# Shaping a minibinder against a TACK-group exosome protein

The target is an exosome protein from the TACK group of archaea, possibly a single domain of it.

Target sequence: MKSETALTERGAVVSSKPPIGYIEVRVFAHATEDPEKVLTAIRNLLPVEVGEGVVFRKTQLSGHHGNPIVLFEVKLTDKHLLPAVLQKIGAGLTRFDKEQLGCDIKMHLEKRNLFLRFDKQSAFQGKARFSQNDPIHFKVHFKDKSFEEIVVFCSDARLLP

The starting design is a helical minibinder of 63 residues.

Starting sequence: GEGEELLRLLQYYEVLFQIRDEAVNMTEEEVREILREKIGEDKEEYIDNIIELYRKFKKQAQQ

Computed backbone of the complex, before any changes:
Amino acid sequence: MKSETALTERGAVVSSKPPIGYIEVRVFAHATEDPEKVLTAIRNLLPVEVGEGVVFRKTQLSGHHGNPIVLFEVKLTDKHLLPAVLQKIGAGLTRFDKEQLGCDIKMHLEKRNLFLRFDKQSAFQGKARFSQNDPIHFKVHFKDKSFEEIVVFCSDARLLP
Amino acid sequence: GEGEELLRLLQYYEVLFQIRDEAVNMTEEEVREILREKIGEDKEEYIDNIIELYRKFKKQAQQ
């Protein structure tokens, strides 16, 4: 069994470009939130082998009226592992959320970037649920893929019904 | 309320995240114009906060 499926009928010249160039994950932690719980919520959305090794960049921002906000972010660049991130999310999404993404997928795509937004509370509990309200942000950057190819990739990862 | 304004600010920061790869090659004024188009021309205070983050993104890209 080939570890990469690109060694097929062409044999000699195989351009097995990884489908995803990187994934950026971002979340805000408000002054009233426990930052360790916010980071746990992110790690719960990631495969164990990915989540154990991440180191978050911490950026102090000014909120409205001077209330502090912390931005946590990480850029995942190990291209071998990136499809597994989407596969874990797809395996955990409810049918309702998959249907919602399928209905408005164009609104989640811009210039080969897929944007997914997850509920922090659900993620802390180990559940992947979409949310527009103060979410964990995923930006998935695809390399050399058309809109249609990205939709097929999302379907293959079980992000769509 | 203050909770709604915080959520609005966070939504506006998301606009910058969506364009981050391209924005590092733009001028600050180009980024401001995109932010005005997406957020609203009457949101300059919020745009100023976002530009502070943009400057960090641009500095990071130079390193």

The binder lays its first and third helices across the target's strands. In helix 1, L10, Y13 and F17 gather around target F28, while E14, R20 and D21 form salt bridges. Helix 3 meets target R57, T59 and L71, and the binder's N-terminal end reaches the target loop from G63 to H65.

All structures and binding effects here are computed, not measured in a laboratory. Each round mutates the parent sequence, meaning the best design so far.

## Round 1: L10→V + D21→S + Q60→R

Binder L10 rests on target F28 and D134, D21 bonds to target Y22 and K139, and Q60 lies against target R57. The predicted effect of mutating all three is unfavorable. The variant cannot be placed reliably. A shortened hydrophobic side chain, a lost salt bridge and two neighboring arginines are all plausible causes.

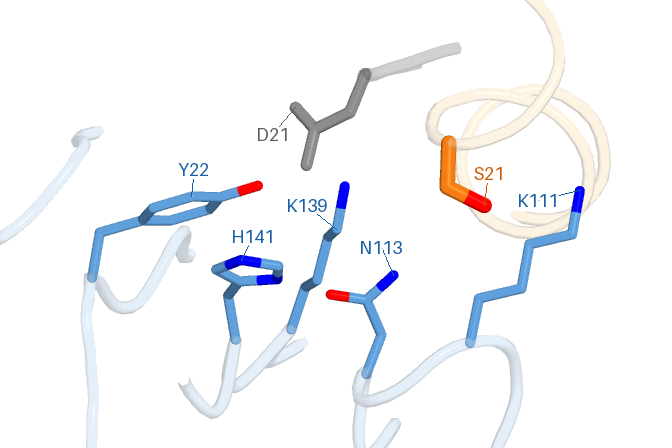
D21→S overlaid on the parent's pose near target Y22 and K139, with the old side chain gray, the new one orange and target residues blue. Here and below, any dashes link polar atoms that lie close in one sampled model; the discussion ignores those that don't recur across predictions.

## Round 2: D21→W

Besides its bonds to target Y22 and K139, binder D21 sits near the like-charged target E24. Relative to the parent sequence, D21→W is predicted to make a poorer binder. Its position on the target is uncertain. Removing the repulsion apparently does not repay losing the salt bridge and crowding a polar site.

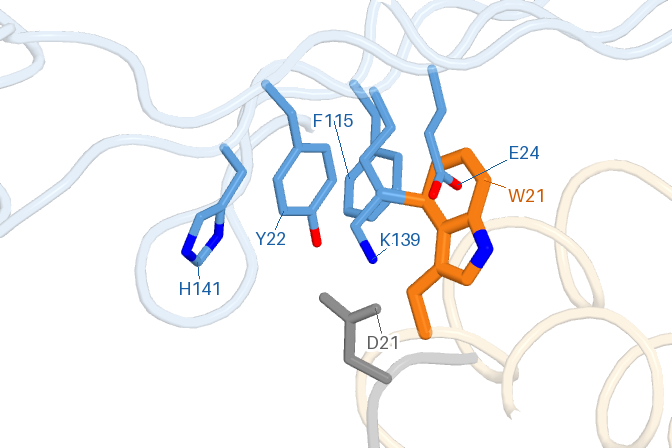
D21→W near target Y22, E24 and K139.

## Round 3: L9→F

Binder L9 lies against target G63. In the modelled complex, the L9→F variant binds less favorably than the parent. No dependable arrangement emerges. Glycine lets a neighbor approach the backbone closely, and a rigid ring may fit there less easily than leucine.

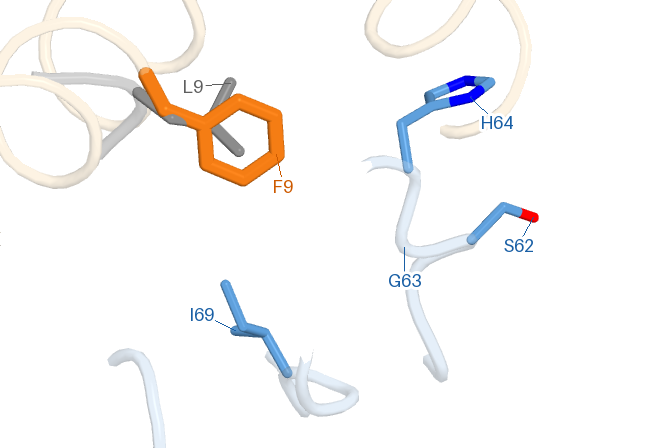
L9→F beside target G63 and H64.

## Round 4: F17→Y + R20→K + L53→Y

Binder F17 touches target R26, F28 and L71. R20 pairs with target E73, close to R26 and R57, and L53 also touches target L71. The variant's affinity is estimated to be lower than the parent's. Its contacts are unresolved. Two hydroxyls near a hydrophobic patch could be costly, though lysine may share the blame.

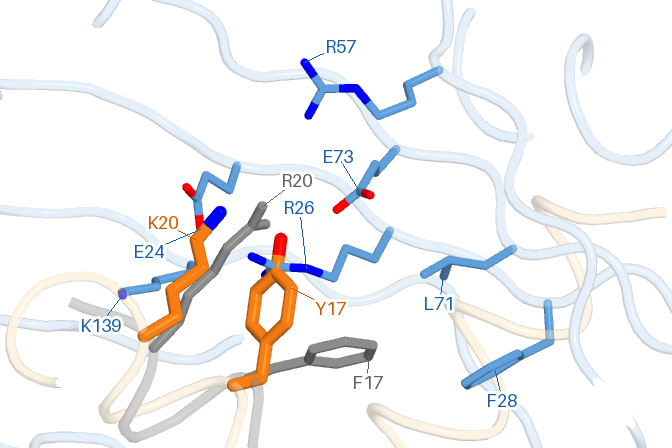
F17→Y + R20→K overlaid on the parent's pose near target F28, L71 and E73.

## Round 5: E14→Q

Binder E14 forms a salt bridge with target R117 and leans on H137. With E14→Q in place, predicted binding is weaker. The model finds no convincing placement. Glutamine keeps nearly the same shape, which suggests that the negative charge matters.

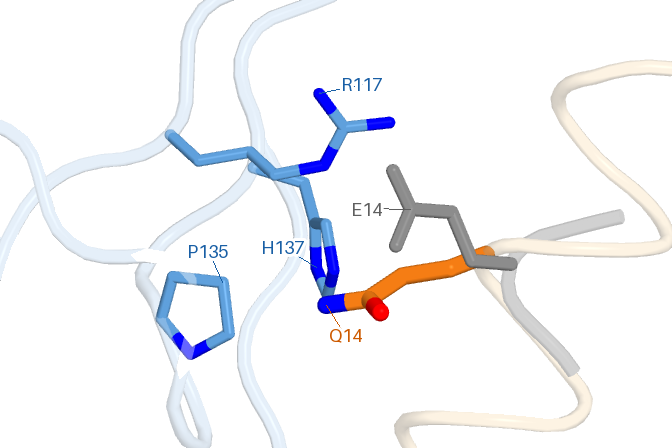
E14→Q overlaid on the parent's pose near target R117 and H137.

## Round 6: L6→P + E22→Y + Q60→R

Binder L6 contacts target H30 and I69, E22 grazes target K111, and Q60 meets target R57. The computed effect on binding is unfavorable. The binding mode is unclear. Proline could disrupt helix 1, but its effect cannot be separated from the other two.

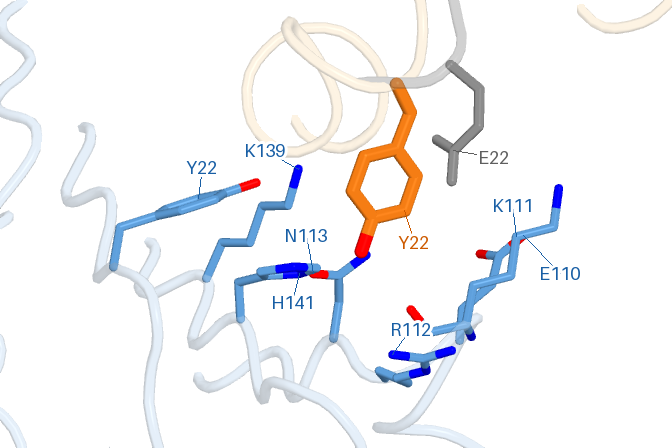
E22→Y overlaid on the parent's pose near target K111.

## Round 7: N49→L

Binder N49, in helix 3, only brushes target S62. N49→L is predicted to make a better binder than the parent. Leucine lightly touches S62 and G63, while binder L9 gains target H64 and F17 gains target H137. Leucine favors helices more than asparagine does, so it may help by steadying the binder. The mutation is carried forward.

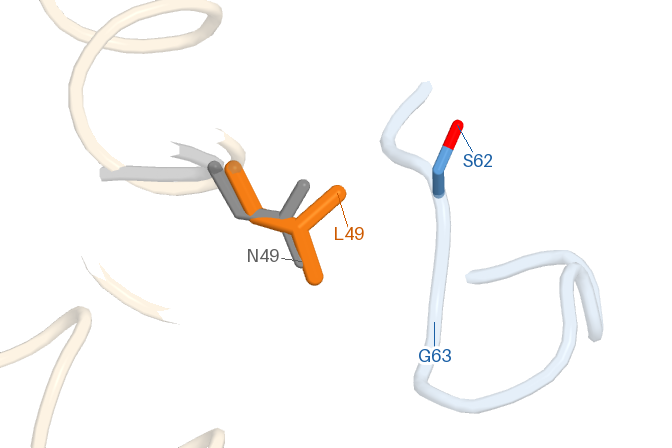
N49→L beside target S62 and G63.

## Round 8: E14→D + F17→L + F57→L

Binder E14 engages target R117 and H137, F17 spans target R26, F28, L71 and H137, and F57 rests on target L71. In the model, the variant binds less favorably than the parent. It has no trustworthy placement. All three side chains shrink, possibly leaving gaps.

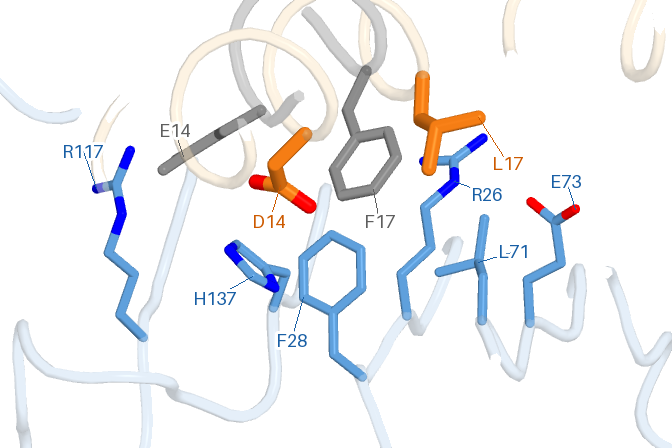
E14→D + F17→L overlaid on the parent's pose near target F28, L71 and R117.

## Round 9: F17→L

Here binder F17, with the same target neighbors, changes alone. The estimated affinity is lower than the parent's. The complex is poorly defined. Leucine is hydrophobic too, so the site probably wants the ring's broad, flat surface.

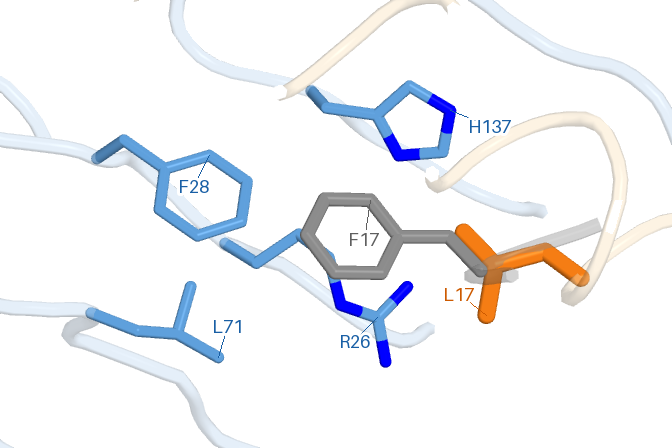
F17→L among target R26, F28, L71 and H137.

## Round 10: L6→E

In the current parent, binder L6 touches target H30. With L6→E in place, predicted binding is about the same. Glutamate meets target G63 and hydrogen-bonds to the H64 backbone, while binder L10 picks up H30. New contacts seem to offset the lost one, and the parent keeps L6.

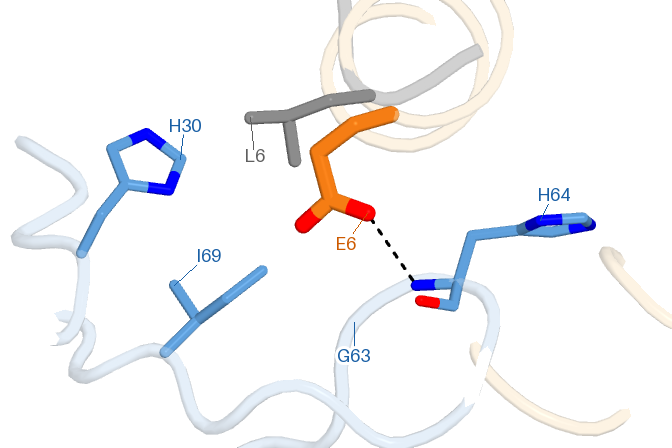
L6→E near target H30, G63 and H64.

## Round 11: L49→K

Binder L49 skims target S62 and G63. The predicted effect of L49→K is strongly unfavorable. The variant cannot be positioned with confidence. Such light contacts hardly explain so large a loss, although a charge may be poorly tolerated beside this loop.

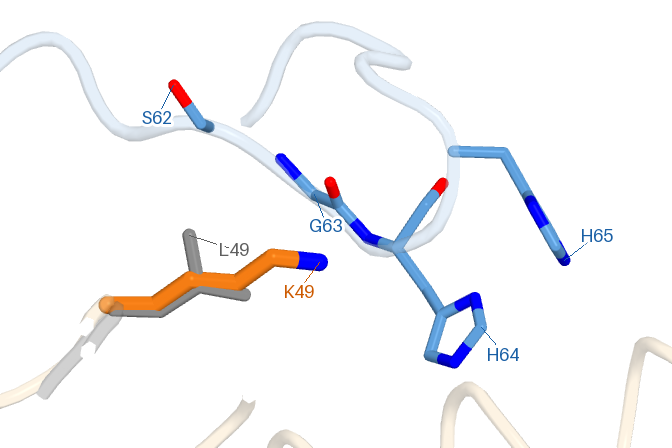
L49→K overlaid on the parent's pose beside target S62 and G63.

## Round 12: F17→A

Binder F17 still covers target R26, F28, L71 and H137. F17→A is expected to make a poorer binder than the parent. No reliable contacts can be assigned. As with leucine, removing the ring probably leaves this patch underfilled.

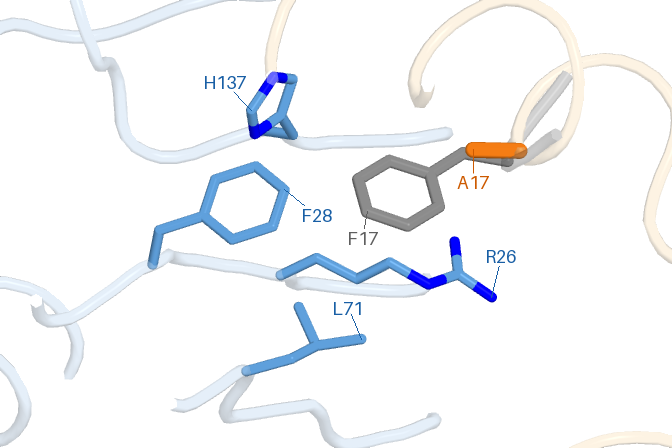
F17→A overlaid on the parent's pose among target R26, F28, L71 and H137.

## Round 13: Q18→R

Binder Q18 lies against target F115. In the modelled complex, the Q18→R variant binds more favorably than the parent. Arginine forms a salt bridge with target E110, and binder E14 gains one with target R26. These pairings likely outweigh the new arginine's closeness to target R117 and the loss of the L9 and F17 contacts gained in round 7. R18 joins the parent sequence.

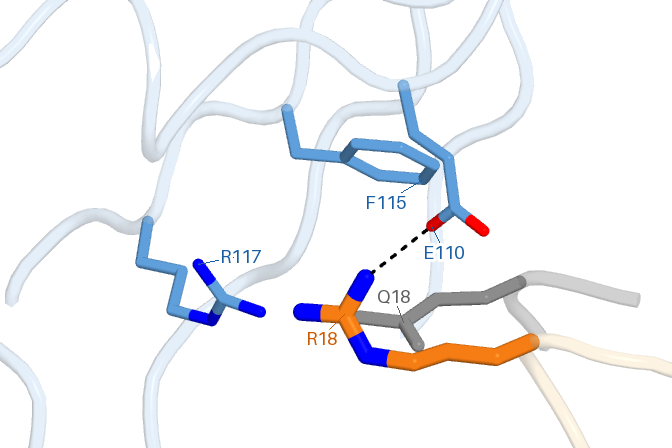
Q18→R near target E110, F115 and R117.

## Round 14: L6→R + E14→D + K56→Y

Binder L6 touches target H30 and I69, and E14 pairs with target R26 and R117. K56 rests on target T59 and hydrogen-bonds to the backbone of target Q60. The variant's affinity is estimated to be far lower than the parent's. With no credible placement and three simultaneous mutations, the cause is open.

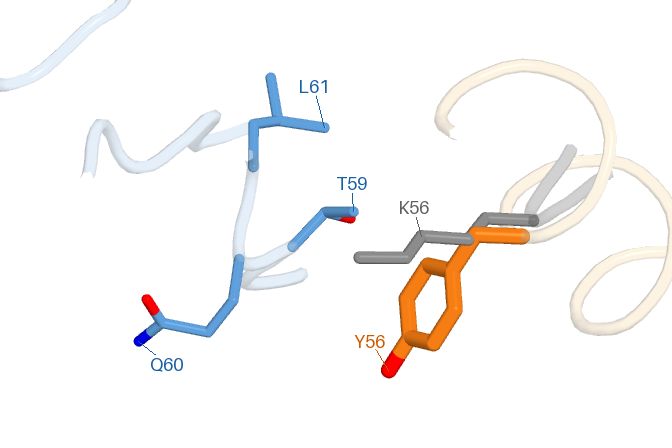
K56→Y overlaid on the parent's pose near target T59, Q60 and L61.

## Round 15: E2→M + L6→R + K56→Y

Binder E2 has no lasting target contact, and L6 and K56 sit as just described. With these mutations in place, predicted binding is much stronger. M2 stays off the target, R6 retains H30, and Y56 covers T59 and L61. Binder Y13 also gains target I69, L49 settles against G63, and E14 hydrogen-bonds to H137.

Tyrosine on a hydrophobic surface is an attractive explanation, but no mutation is isolated. Round 14 shares two of them, so the contrast comes from position 14, position 2 or both. All three are carried forward.

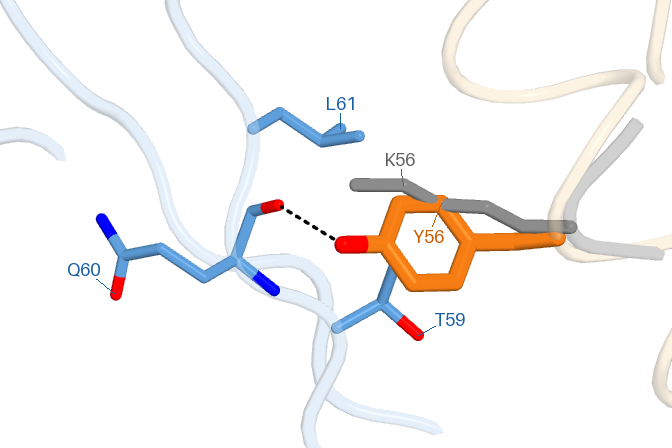
K56→Y near target T59, Q60 and L61.

## Round 16: E14→D

Binder E14 now pairs with target R26 and hydrogen-bonds to H137. The computed effect of E14→D is strongly unfavorable. Aspartate forms salt bridges with R26 and R117 but loses the H137 bond, and binder F57 leaves target L71. The shorter side chain may shift how the binder sits, at least in this sequence.

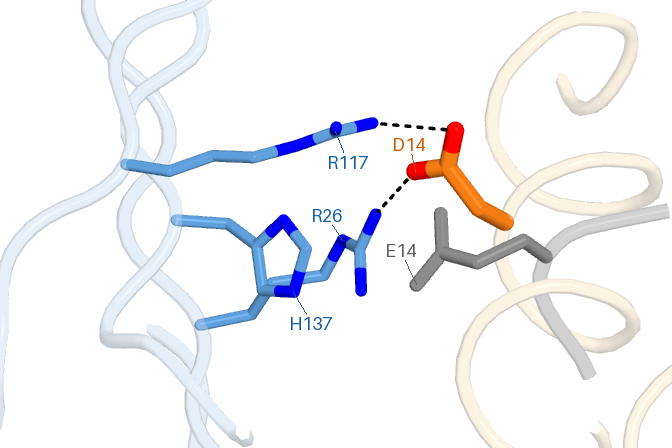
E14→D near target R26, R117 and H137.

## Round 17: L7→Q + E14→D + D48→N

Binder L7 grazes target N133, E14 holds target R26 and H137, and D48 has no persistent target partner. The variant is predicted to bind about as well as the parent, which is retained. Q7 brushes target Q132, D14 pairs with R26, and N48 stays clear. The H137 bond and F57's contact with L71 are again missing, so those losses alone cannot explain round 16. The added mutations apparently compensate, but the contacts do not show how.

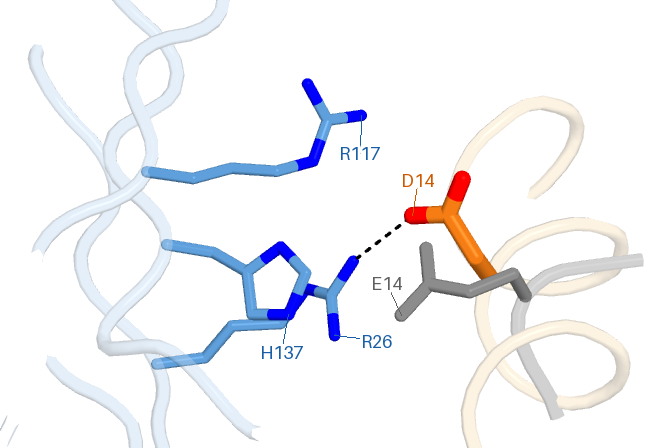
E14→D near target R26, R117 and H137.

## What this target wants from a binder

The best design comes from round 15 and carries E2→M + L6→R + Q18→R + N49→L + K56→Y. It is predicted to bind far better than the start, with a confidently modelled interface.

Final sequence: GMGEERLRLLQYYEVLFRIRDEAVNMTEEEVREILREKIGEDKEEYIDLIIELYRYFKKQAQQ

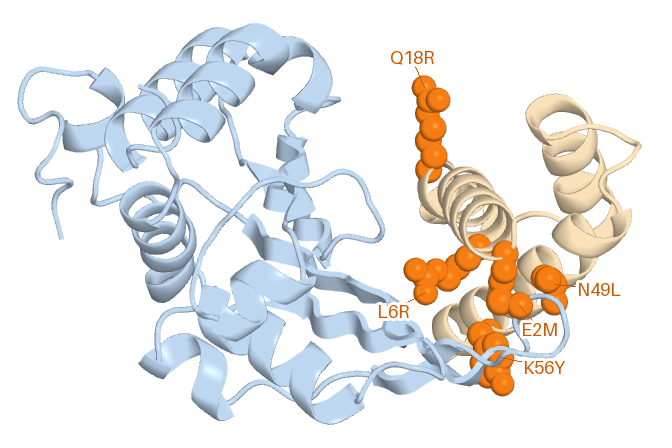
The final complex, with the target pale blue, the binder pale orange and side chains that differ from the start as orange spheres.

The predictions favor hydrophobic cover over target F28, L61 and L71, supplied by binder L10, Y13, F17, L53, Y56 and F57. Position 17 does best with phenylalanine. Beside the target loop around G63, they favor leucine at binder positions 9 and 49, with E5, E45 and E52 adding hydrogen bonds. Binder position 6 can accept either charge.

Around this core, they favor glutamate at binder position 14 for target R26 and H137, and the final design keeps R20 paired with target E73. Arginine at binder position 18 improves predicted binding when introduced, though its salt bridge is absent from the final interface.

The predictions argue against smaller side chains at binder position 17, bulky rings at 9 or 21, lysine at 49 and a neutral amide at 14. Aspartate at 14 is risky, matching its parent only alongside L7→Q + D48→N.